# Mutating a minibinder against alanine acetyltransferase

The binder covers a mixed surface on alanine acetyltransferase from Fusobacteriaceae: a helical patch of charged and hydrophobic side chains, neighbouring loops, and parts of several strands. It is a 90-residue minibinder that meets this surface mainly through helices 1 and 3.

Target sequence: MIVLETERLYLKMLDESSAKEVTNYYKRNRGFFKKWESYKRDDFFSVEYHERLLSLEKNEIGNGTRLKLWIYLKDNDTLIGFINFGNIIRSSFESSFLGFKLDKEQQKHGYMTEALKKALNYYFSVLKLHRVEVNIMPSNLPSQKLVKKLGFIEEGIARKYLKINGQWEDHIHFTLLREEFLENLK

Starting binder: SLDELDREARARQRANQALQAFAAVVAGEEPVSEARRAFRRYREALAEVVEDPSPLEGPEVRSLLTRHGPELARRPGGRPDREGIEELLR

A model of the two together, with the target as the first chain:
């Protein structure tokens, strides 16, 4: 289901019927994504795994604790990435955690910037959330540059935040407030 | 495995429930005892995750509890229990 669109992209919510496509997306990016995320066992790359995972994520979206948008090129309807806002907490927090991935063959075209601007506008203006966080490895300079361009503010070091390729890695902690995002649009 | 994926999803559900309870405590809507119960259920679900619980233990839950732990440790008519709260997070 298309939720948002930009000049060049559709942002879609998927269900388990898209499991084969999602599995193929992860298979073709396996080596590229490995640098920045936790280890994935071989069963992660099966269609059955993604049928179940997409179903579980659909339930979390229905409960209001996740917003996950898959990025498609309009020209050929090709899945090229995703944006995930996880652990949405309402009431006195009104916050969540941002993650994003783009296909290795789709880098350097401005697609993620274009997608995130639209997704963040929806997040802040339609969902009315107050704040979003993202944690990025110090060596992941492209992602750091991207979030800084979007107006995220560096708040410090999340020490030994995640285990990546067998090592506990520091991450730089970035945040963005609704008023900062809206001001940056001007 | 699918069984491990289900255990991970349960742990995520319990983490979110604990954070919602904690937010309610911060807002003055629930007693601290409800947050303690929710965090105990979260730790129990997390203990069932066999492969790699580190993302679920996690930095998001710890970050929010560290920020708000002192308020959770206070009780009406009682003493601060910061150390007890920190032990619940382990």
């Amino acid at each position: 289901m298309i939720v948002l669109e930009t000049e060049r992209l559709y942002l879609k919510m998927l269900d388990e019927s898209s499991a084969k496509e999602v599995t193929n997306y992860y298979k073709r990016n396996r080596g590229f994504f490995k640098k920045w995320e936790s280890y994935k066992r071989d069963d992660f790359f099966s269609v059955e795994y993604h049928e179940r995972l997409l179903s579980l994520e659909k339930n979390e979206i229905g409960n209001g604790t996740r917003l996950k948008l898959w990025i498609y090129l309009k020209d050929n309807d090709t899945l090229i990435g995703f944006i995930n806002f996880g652990n949405i907490i309402r009431s006195s927090f009104e916050s969540s955690f941002l993650g994003f991935k783009l296909d290795k063959e789709q880098q350097k075209h401005g697609y993620m910037t274009e997608a995130l601007k639209k997704a963040l506008n929806y997040y802040f203006s339609v969902l009315k959330l107050h704040r979003v966080e993202v944690n990025i490895m110090p060596s992941n300079l492209p992602s750091q540059k991207l979030v800084k361009k979007l107006g995220f503010i560096e708040e410090g070091i999340a020490r030994k935040y995640l285990k990546i390729n067998g090592q506990w890695e520091d991450h730089i902690h970035f945040t963005l407030l609704r008023e900062e995002f809206l001001e940056n649009l001007k | 495995s699918l069984d491990e994926l289900d255990r991970e999803a349960r742990a995520r559900q319990r983490a979110n429930q604990a954070l919602q309870a904690f937010a309610a405590v911060v807002a003055g809507e629930e007693p601290v005892s409800e947050a303690r119960r929710a965090f105990r259920r979260y730790r129990e679900a997390l203990a069932e995750v066999v492969e790699d619980p580190s993302p679920l233990e996690g930095p998001e839950v710890r970050s929010l509890l560290t920020r708000h732990g002192p308020e959770l440790a206070r009780r009406p008519g009682g003493r601060p229990d910061r150390e007890g709260i920190e032990e619940l997070l382990r």

All structures and outcomes here are computed predictions, and none has been confirmed by experiment. Each variant is compared with the reference, meaning the best design so far.

## L to R at position 2, P to N at position 59

Do these mutations improve binding? No, predicted binding declines sharply. In the reference, binder L2 lies against target E48 and R52, and binder P59 against target Y161. The variant cannot be placed reliably. Repulsion from R52 is plausible, but either mutation could be responsible.

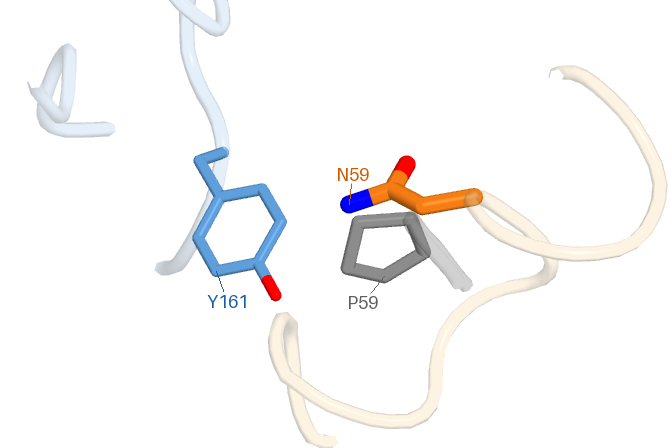
P to N at position 59 by target Y161, overlaid on the reference pose, with the old side chain gray, the new orange and the target blue. Dashes in these pictures mark polar contacts in a single prediction; the description keeps to bonds found in a majority of the models.

## S to L at position 54

Does this leucine reduce the binder's hold? No, the predicted hold is about the same. The loop serine rests on target W168, whereas leucine finds no lasting partner, so that contact seems dispensable.

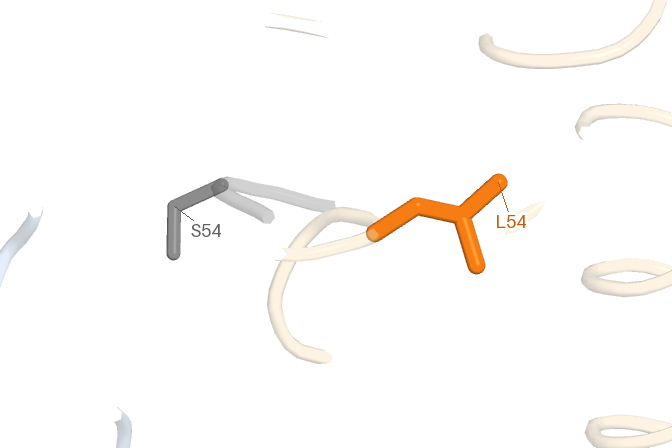
S to L at position 54, with no target residue close enough to draw.

## Q to M at position 20, A to W at position 23

How does this pair affect the favourability of binding? It is predicted to go down. On helix 1, Q20 touches target I89, while A23 meets target F93 and makes a backbone hydrogen bond to S92. The variant's placement is uncertain; tryptophan may crowd this loop, though its effect is not isolated.

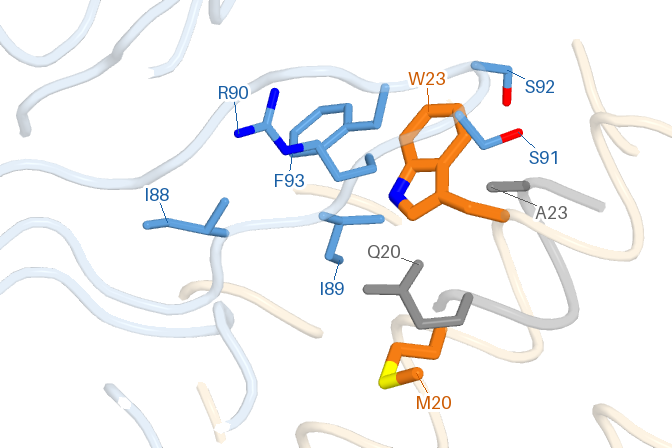
Q to M at position 20 and A to W at position 23, beside target I88 through F93.

## R to Y at position 12

Does tyrosine here weaken or strengthen the grip? It greatly weakens the modelled grip. Binder R12, on helix 1, forms a salt bridge with target E60. Neutral tyrosine cannot replace that pairing, which may be why no dependable pose emerges.

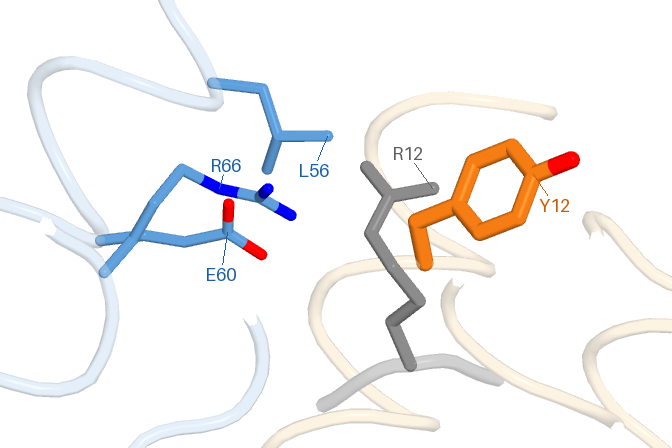
R to Y at position 12, with target L56, E60 and R66.

## S to G at position 1

Does starting the chain with glycine improve binding? No, predicted binding is on a par. Both residues hydrogen-bond to target D43 through their backbone, which needs no side chain.

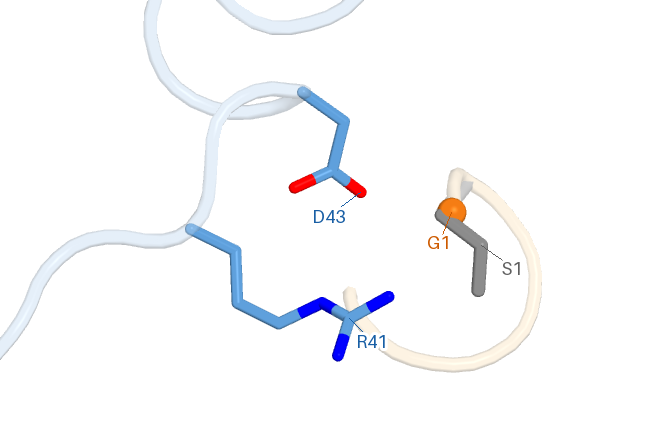
S to G at position 1, with target R41 and D43.

## A to L at position 23, E to L at position 60

Do these leucines loosen the hold? Yes, the computed hold is much reduced, with no clear binding arrangement. In the reference, A23 sits against target S92 and F93, while binder E60 on helix 3 hydrogen-bonds to target N87 and touches F97. Added bulk, lost polarity or both could be at fault.

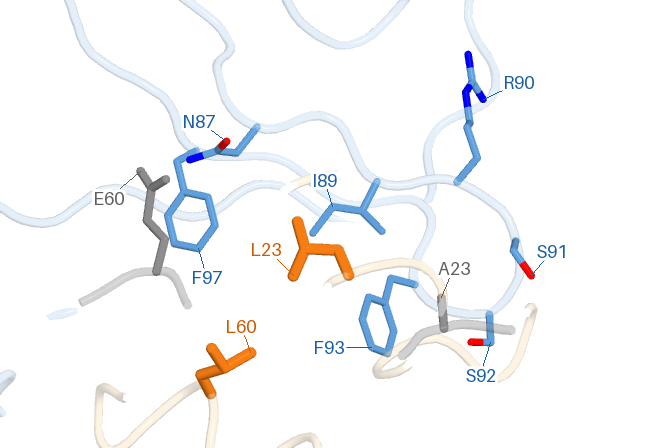
A to L at position 23 and E to L at position 60, overlaid on the reference pose near target N87, S92, F93 and F97.

## Q to N at position 20, L to V at position 64

How does favourability respond to these shorter side chains? It goes up in the prediction, and this variant becomes the reference. N20 keeps the contact with target I89 and adds a hydrogen bond to the R90 backbone. On helix 3, V64 still meets target F93.

Elsewhere, binder V26 gains contact with target F93, and binder R62 and R67 hydrogen-bond to the target's Y161 backbone and H173, respectively. The shorter amide may suit the loop better, but neither mutation can take sole credit.

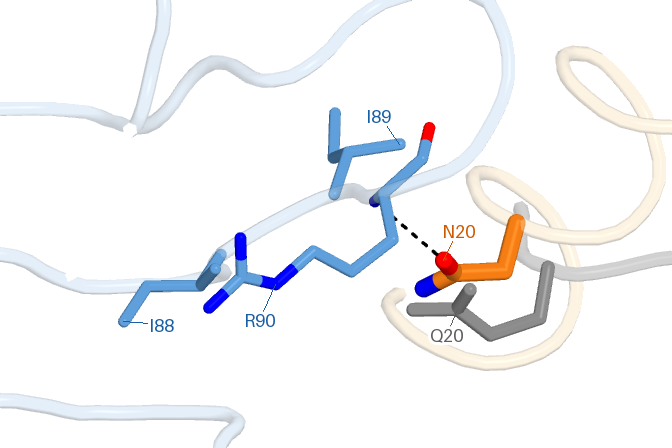
Q to N at position 20, with target I88, I89 and R90.

## S to R at position 63

Does arginine here tighten or slacken the grip? The predicted grip slackens greatly. Serine on helix 3 only grazes target F97, E133 and H173, and arginine makes no stable contact. The binder shifts and loses the contacts just gained by its V26, R62 and R67, suggesting too little room for a long side chain.

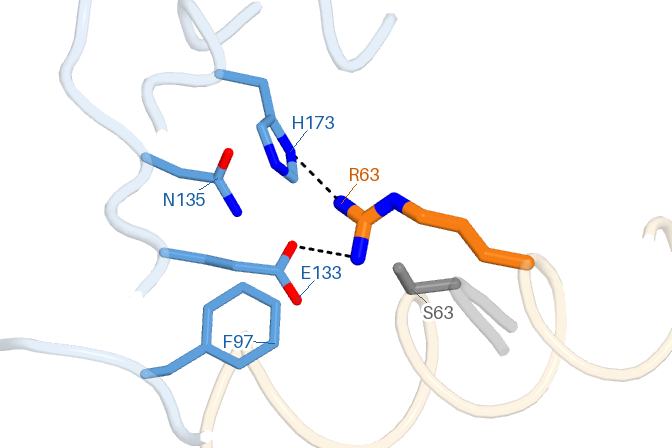
S to R at position 63, overlaid on the new pose near target F97, E133, N135 and H173.

## A to M at position 24

Does this methionine improve on the reference? No, expected binding is comparable. Either residue on helix 1 merely brushes target S91. Binder R67 gains contact with target R131, while binder E4 loses a salt bridge to target R41.

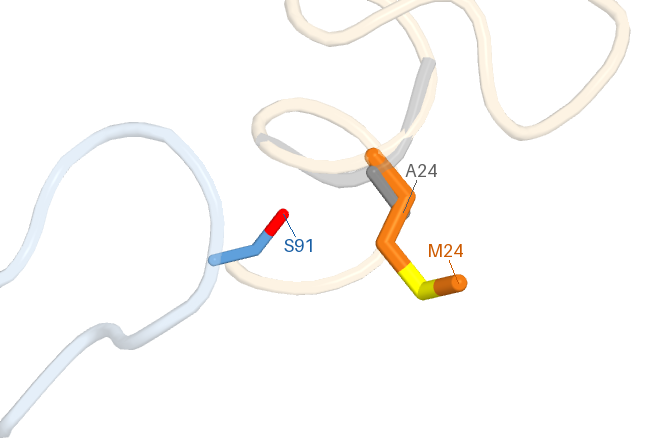
A to M at position 24, beside target S91.

## N to H at position 16

Does histidine here reduce the hold? Yes, the predicted hold is reduced. N16 on helix 1 rests on target T65 and hydrogen-bonds to N87 and the I88 backbone. Histidine touches T65 and N87 without those bonds, and binder N20 loses its contacts with target I89 and R90. The amide's geometry probably helps align the helix with this loop.

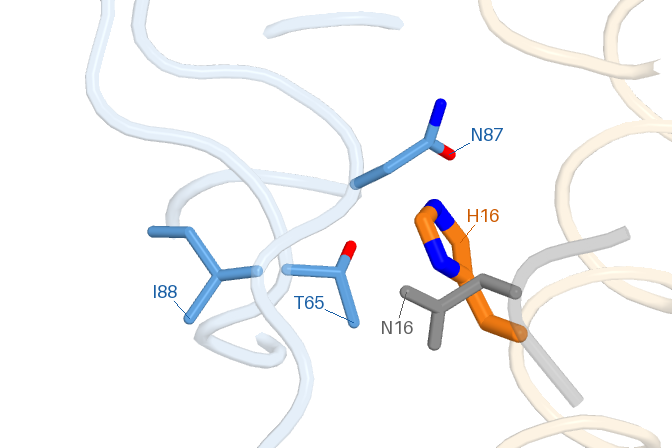
N to H at position 16, with target T65, N87 and I88.

## L to F at position 19, V to M at position 26

What do these larger residues do to favourability? It drops steeply in the model. On helix 1, L19 lies against target I89, and V26 against target F93. The variant has no trustworthy pose, perhaps because one or both replacements overfill the space.

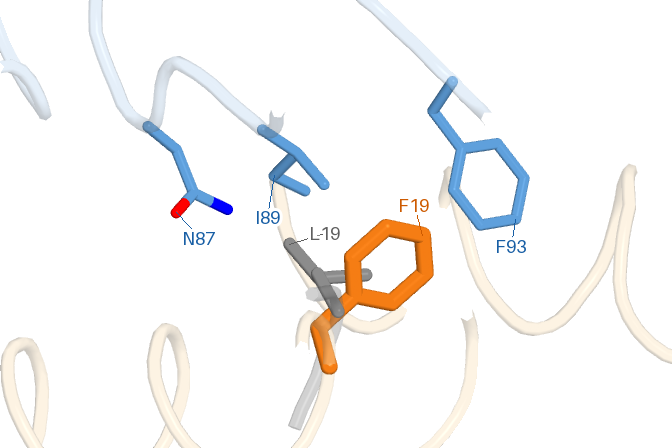
L to F at position 19, with target N87, I89 and F93.

## D to K at position 6

Does this charge reversal weaken or strengthen the grip? It severely weakens the predicted grip and leaves the placement unresolved. D6 on helix 1 forms a salt bridge with target R52, so lysine likely turns attraction into repulsion.

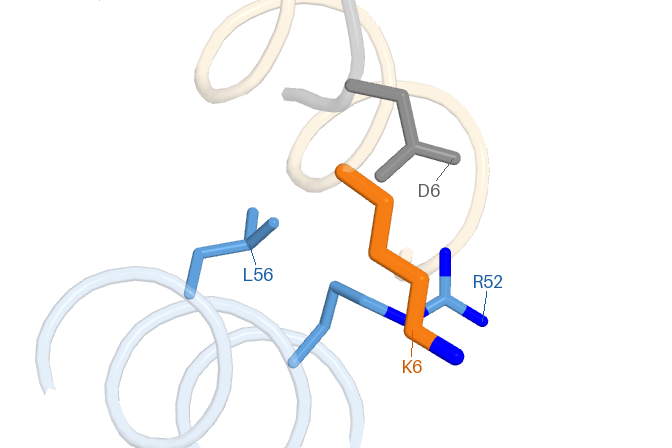
D to K at position 6, overlaid on the reference pose near target R52 and L56.

## V to T at position 26

Does the threonine version bind better? Yes, predicted binding improves, and the mutation joins the reference. Valine on helix 1 presses against target F93, whereas threonine only skims S92 and F93. Threonine is similar in size but more polar; the contacts do not explain the gain.

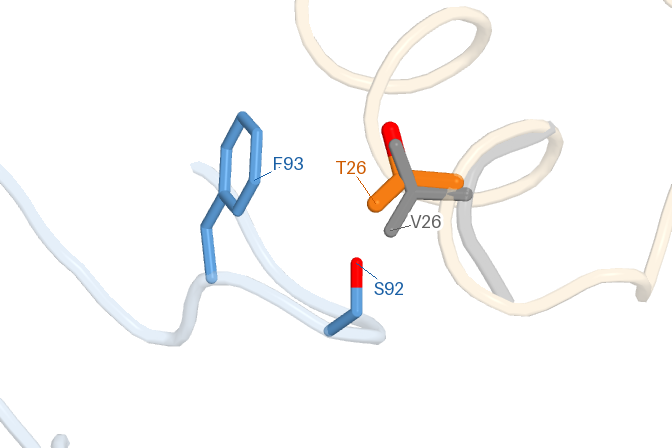
V to T at position 26, with target S92 and F93.

## A to V at position 27, E to Y at position 60

Does this pair lessen the hold? Yes, the modelled hold is far weaker, with no convincing pose. In the reference, A27 on helix 1 lightly touches target S91 and S92, and binder E60 engages target N87 and F97. Both mutations add bulk and one removes a charge, so the cause stays open.

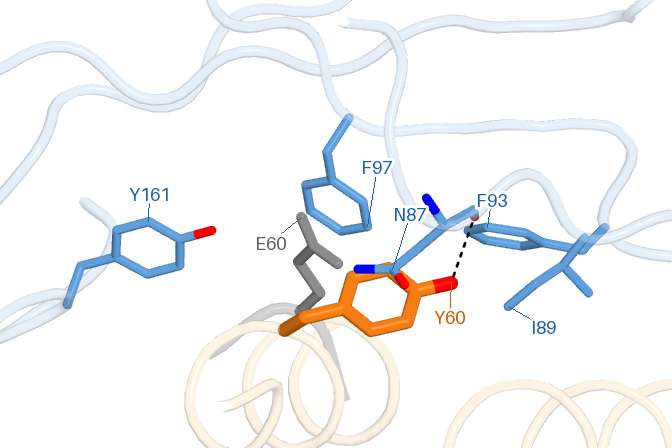
E to Y at position 60, with target N87, F93, F97 and Y161.

## P to Y at position 76

How does this tyrosine affect favourability? It is computed to rise, and the mutation is carried forward. Neither residue has a persistent target contact, although binder E60 now nestles against target N87. Proline tends to disrupt helices, so replacing it may help helix 3 indirectly.

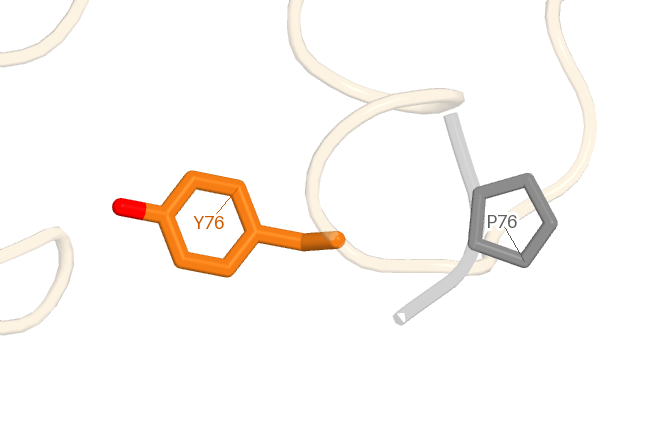
P to Y at position 76, with no target residue near enough to show.

## L to E at position 2, R to A at position 12

Is the grip weaker or stronger with these mutations? It is predicted to be weaker. Binder E2 still touches target R52 and adds a salt bridge to it, but loses leucine's contact with E48. Binder A12 gives up the bridge to target E60. The new pairing apparently fails to offset the losses.

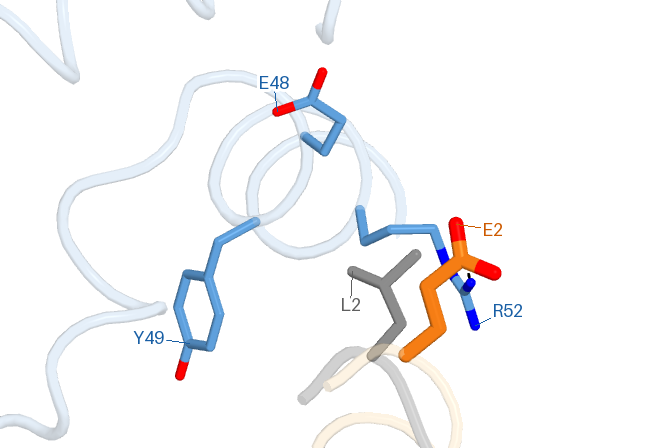
L to E at position 2, with target E48, Y49 and R52.

## E to D at position 57

Does the shorter acid improve binding? No, predicted binding stays level, and the reference stands. Neither residue at this loop position keeps in contact with the target.

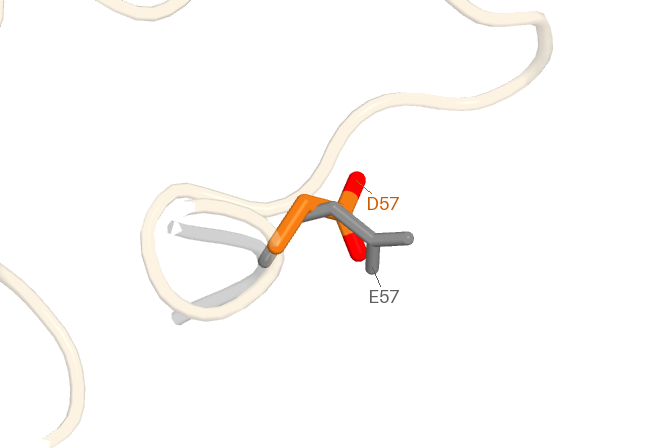
E to D at position 57, with no target residue within drawing range.

## What this target wants from a binder

The best design combines Q to N at position 20, V to T at position 26, L to V at position 64 and P to Y at position 76. Its interface is confidently modelled, and its predicted binding is far better than the starting binder's.

Final binder: SLDELDREARARQRANQALNAFAAVTAGEEPVSEARRAFRRYREALAEVVEDPSPLEGPEVRSVLTRHGPELARRYGGRPDREGIEELLR

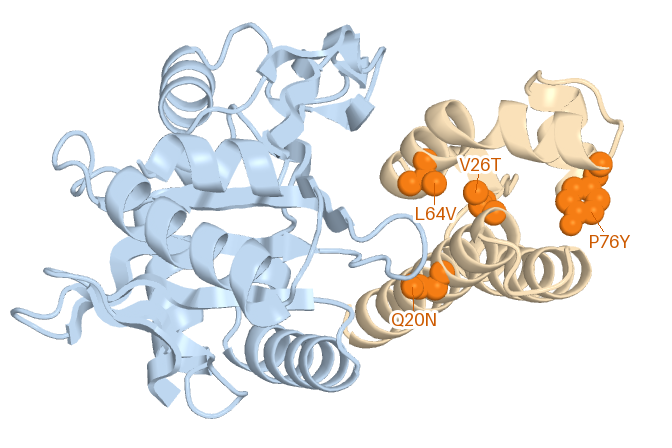
The final complex, with the target pale blue, the binder pale orange and the mutated side chains as orange spheres.

Against the target's helical patch, the predictions favor nonpolar binder L2, L5 and A9 alongside complementary charges: D6 for target R52, and R12 for target E60. Along the target loop from N87 to F93, they favor short amides at binder positions 16 and 20 for backbone hydrogen bonds, L19 and small A23 for packing, and threonine at 26.

On helix 3, the favored design sets P59 against target Y161 and L162, E60 against target N87 and F97, and V64 against target F93. Its small S63 hydrogen-bonds to target E133, and tyrosine is preferred to proline at 76.

The predictions argue against lysine at binder position 6, tyrosine at 12, histidine at 16 and arginine at 63. Larger residues facing the target loop and replacements for binder E60 also look risky, though that evidence comes from paired mutations.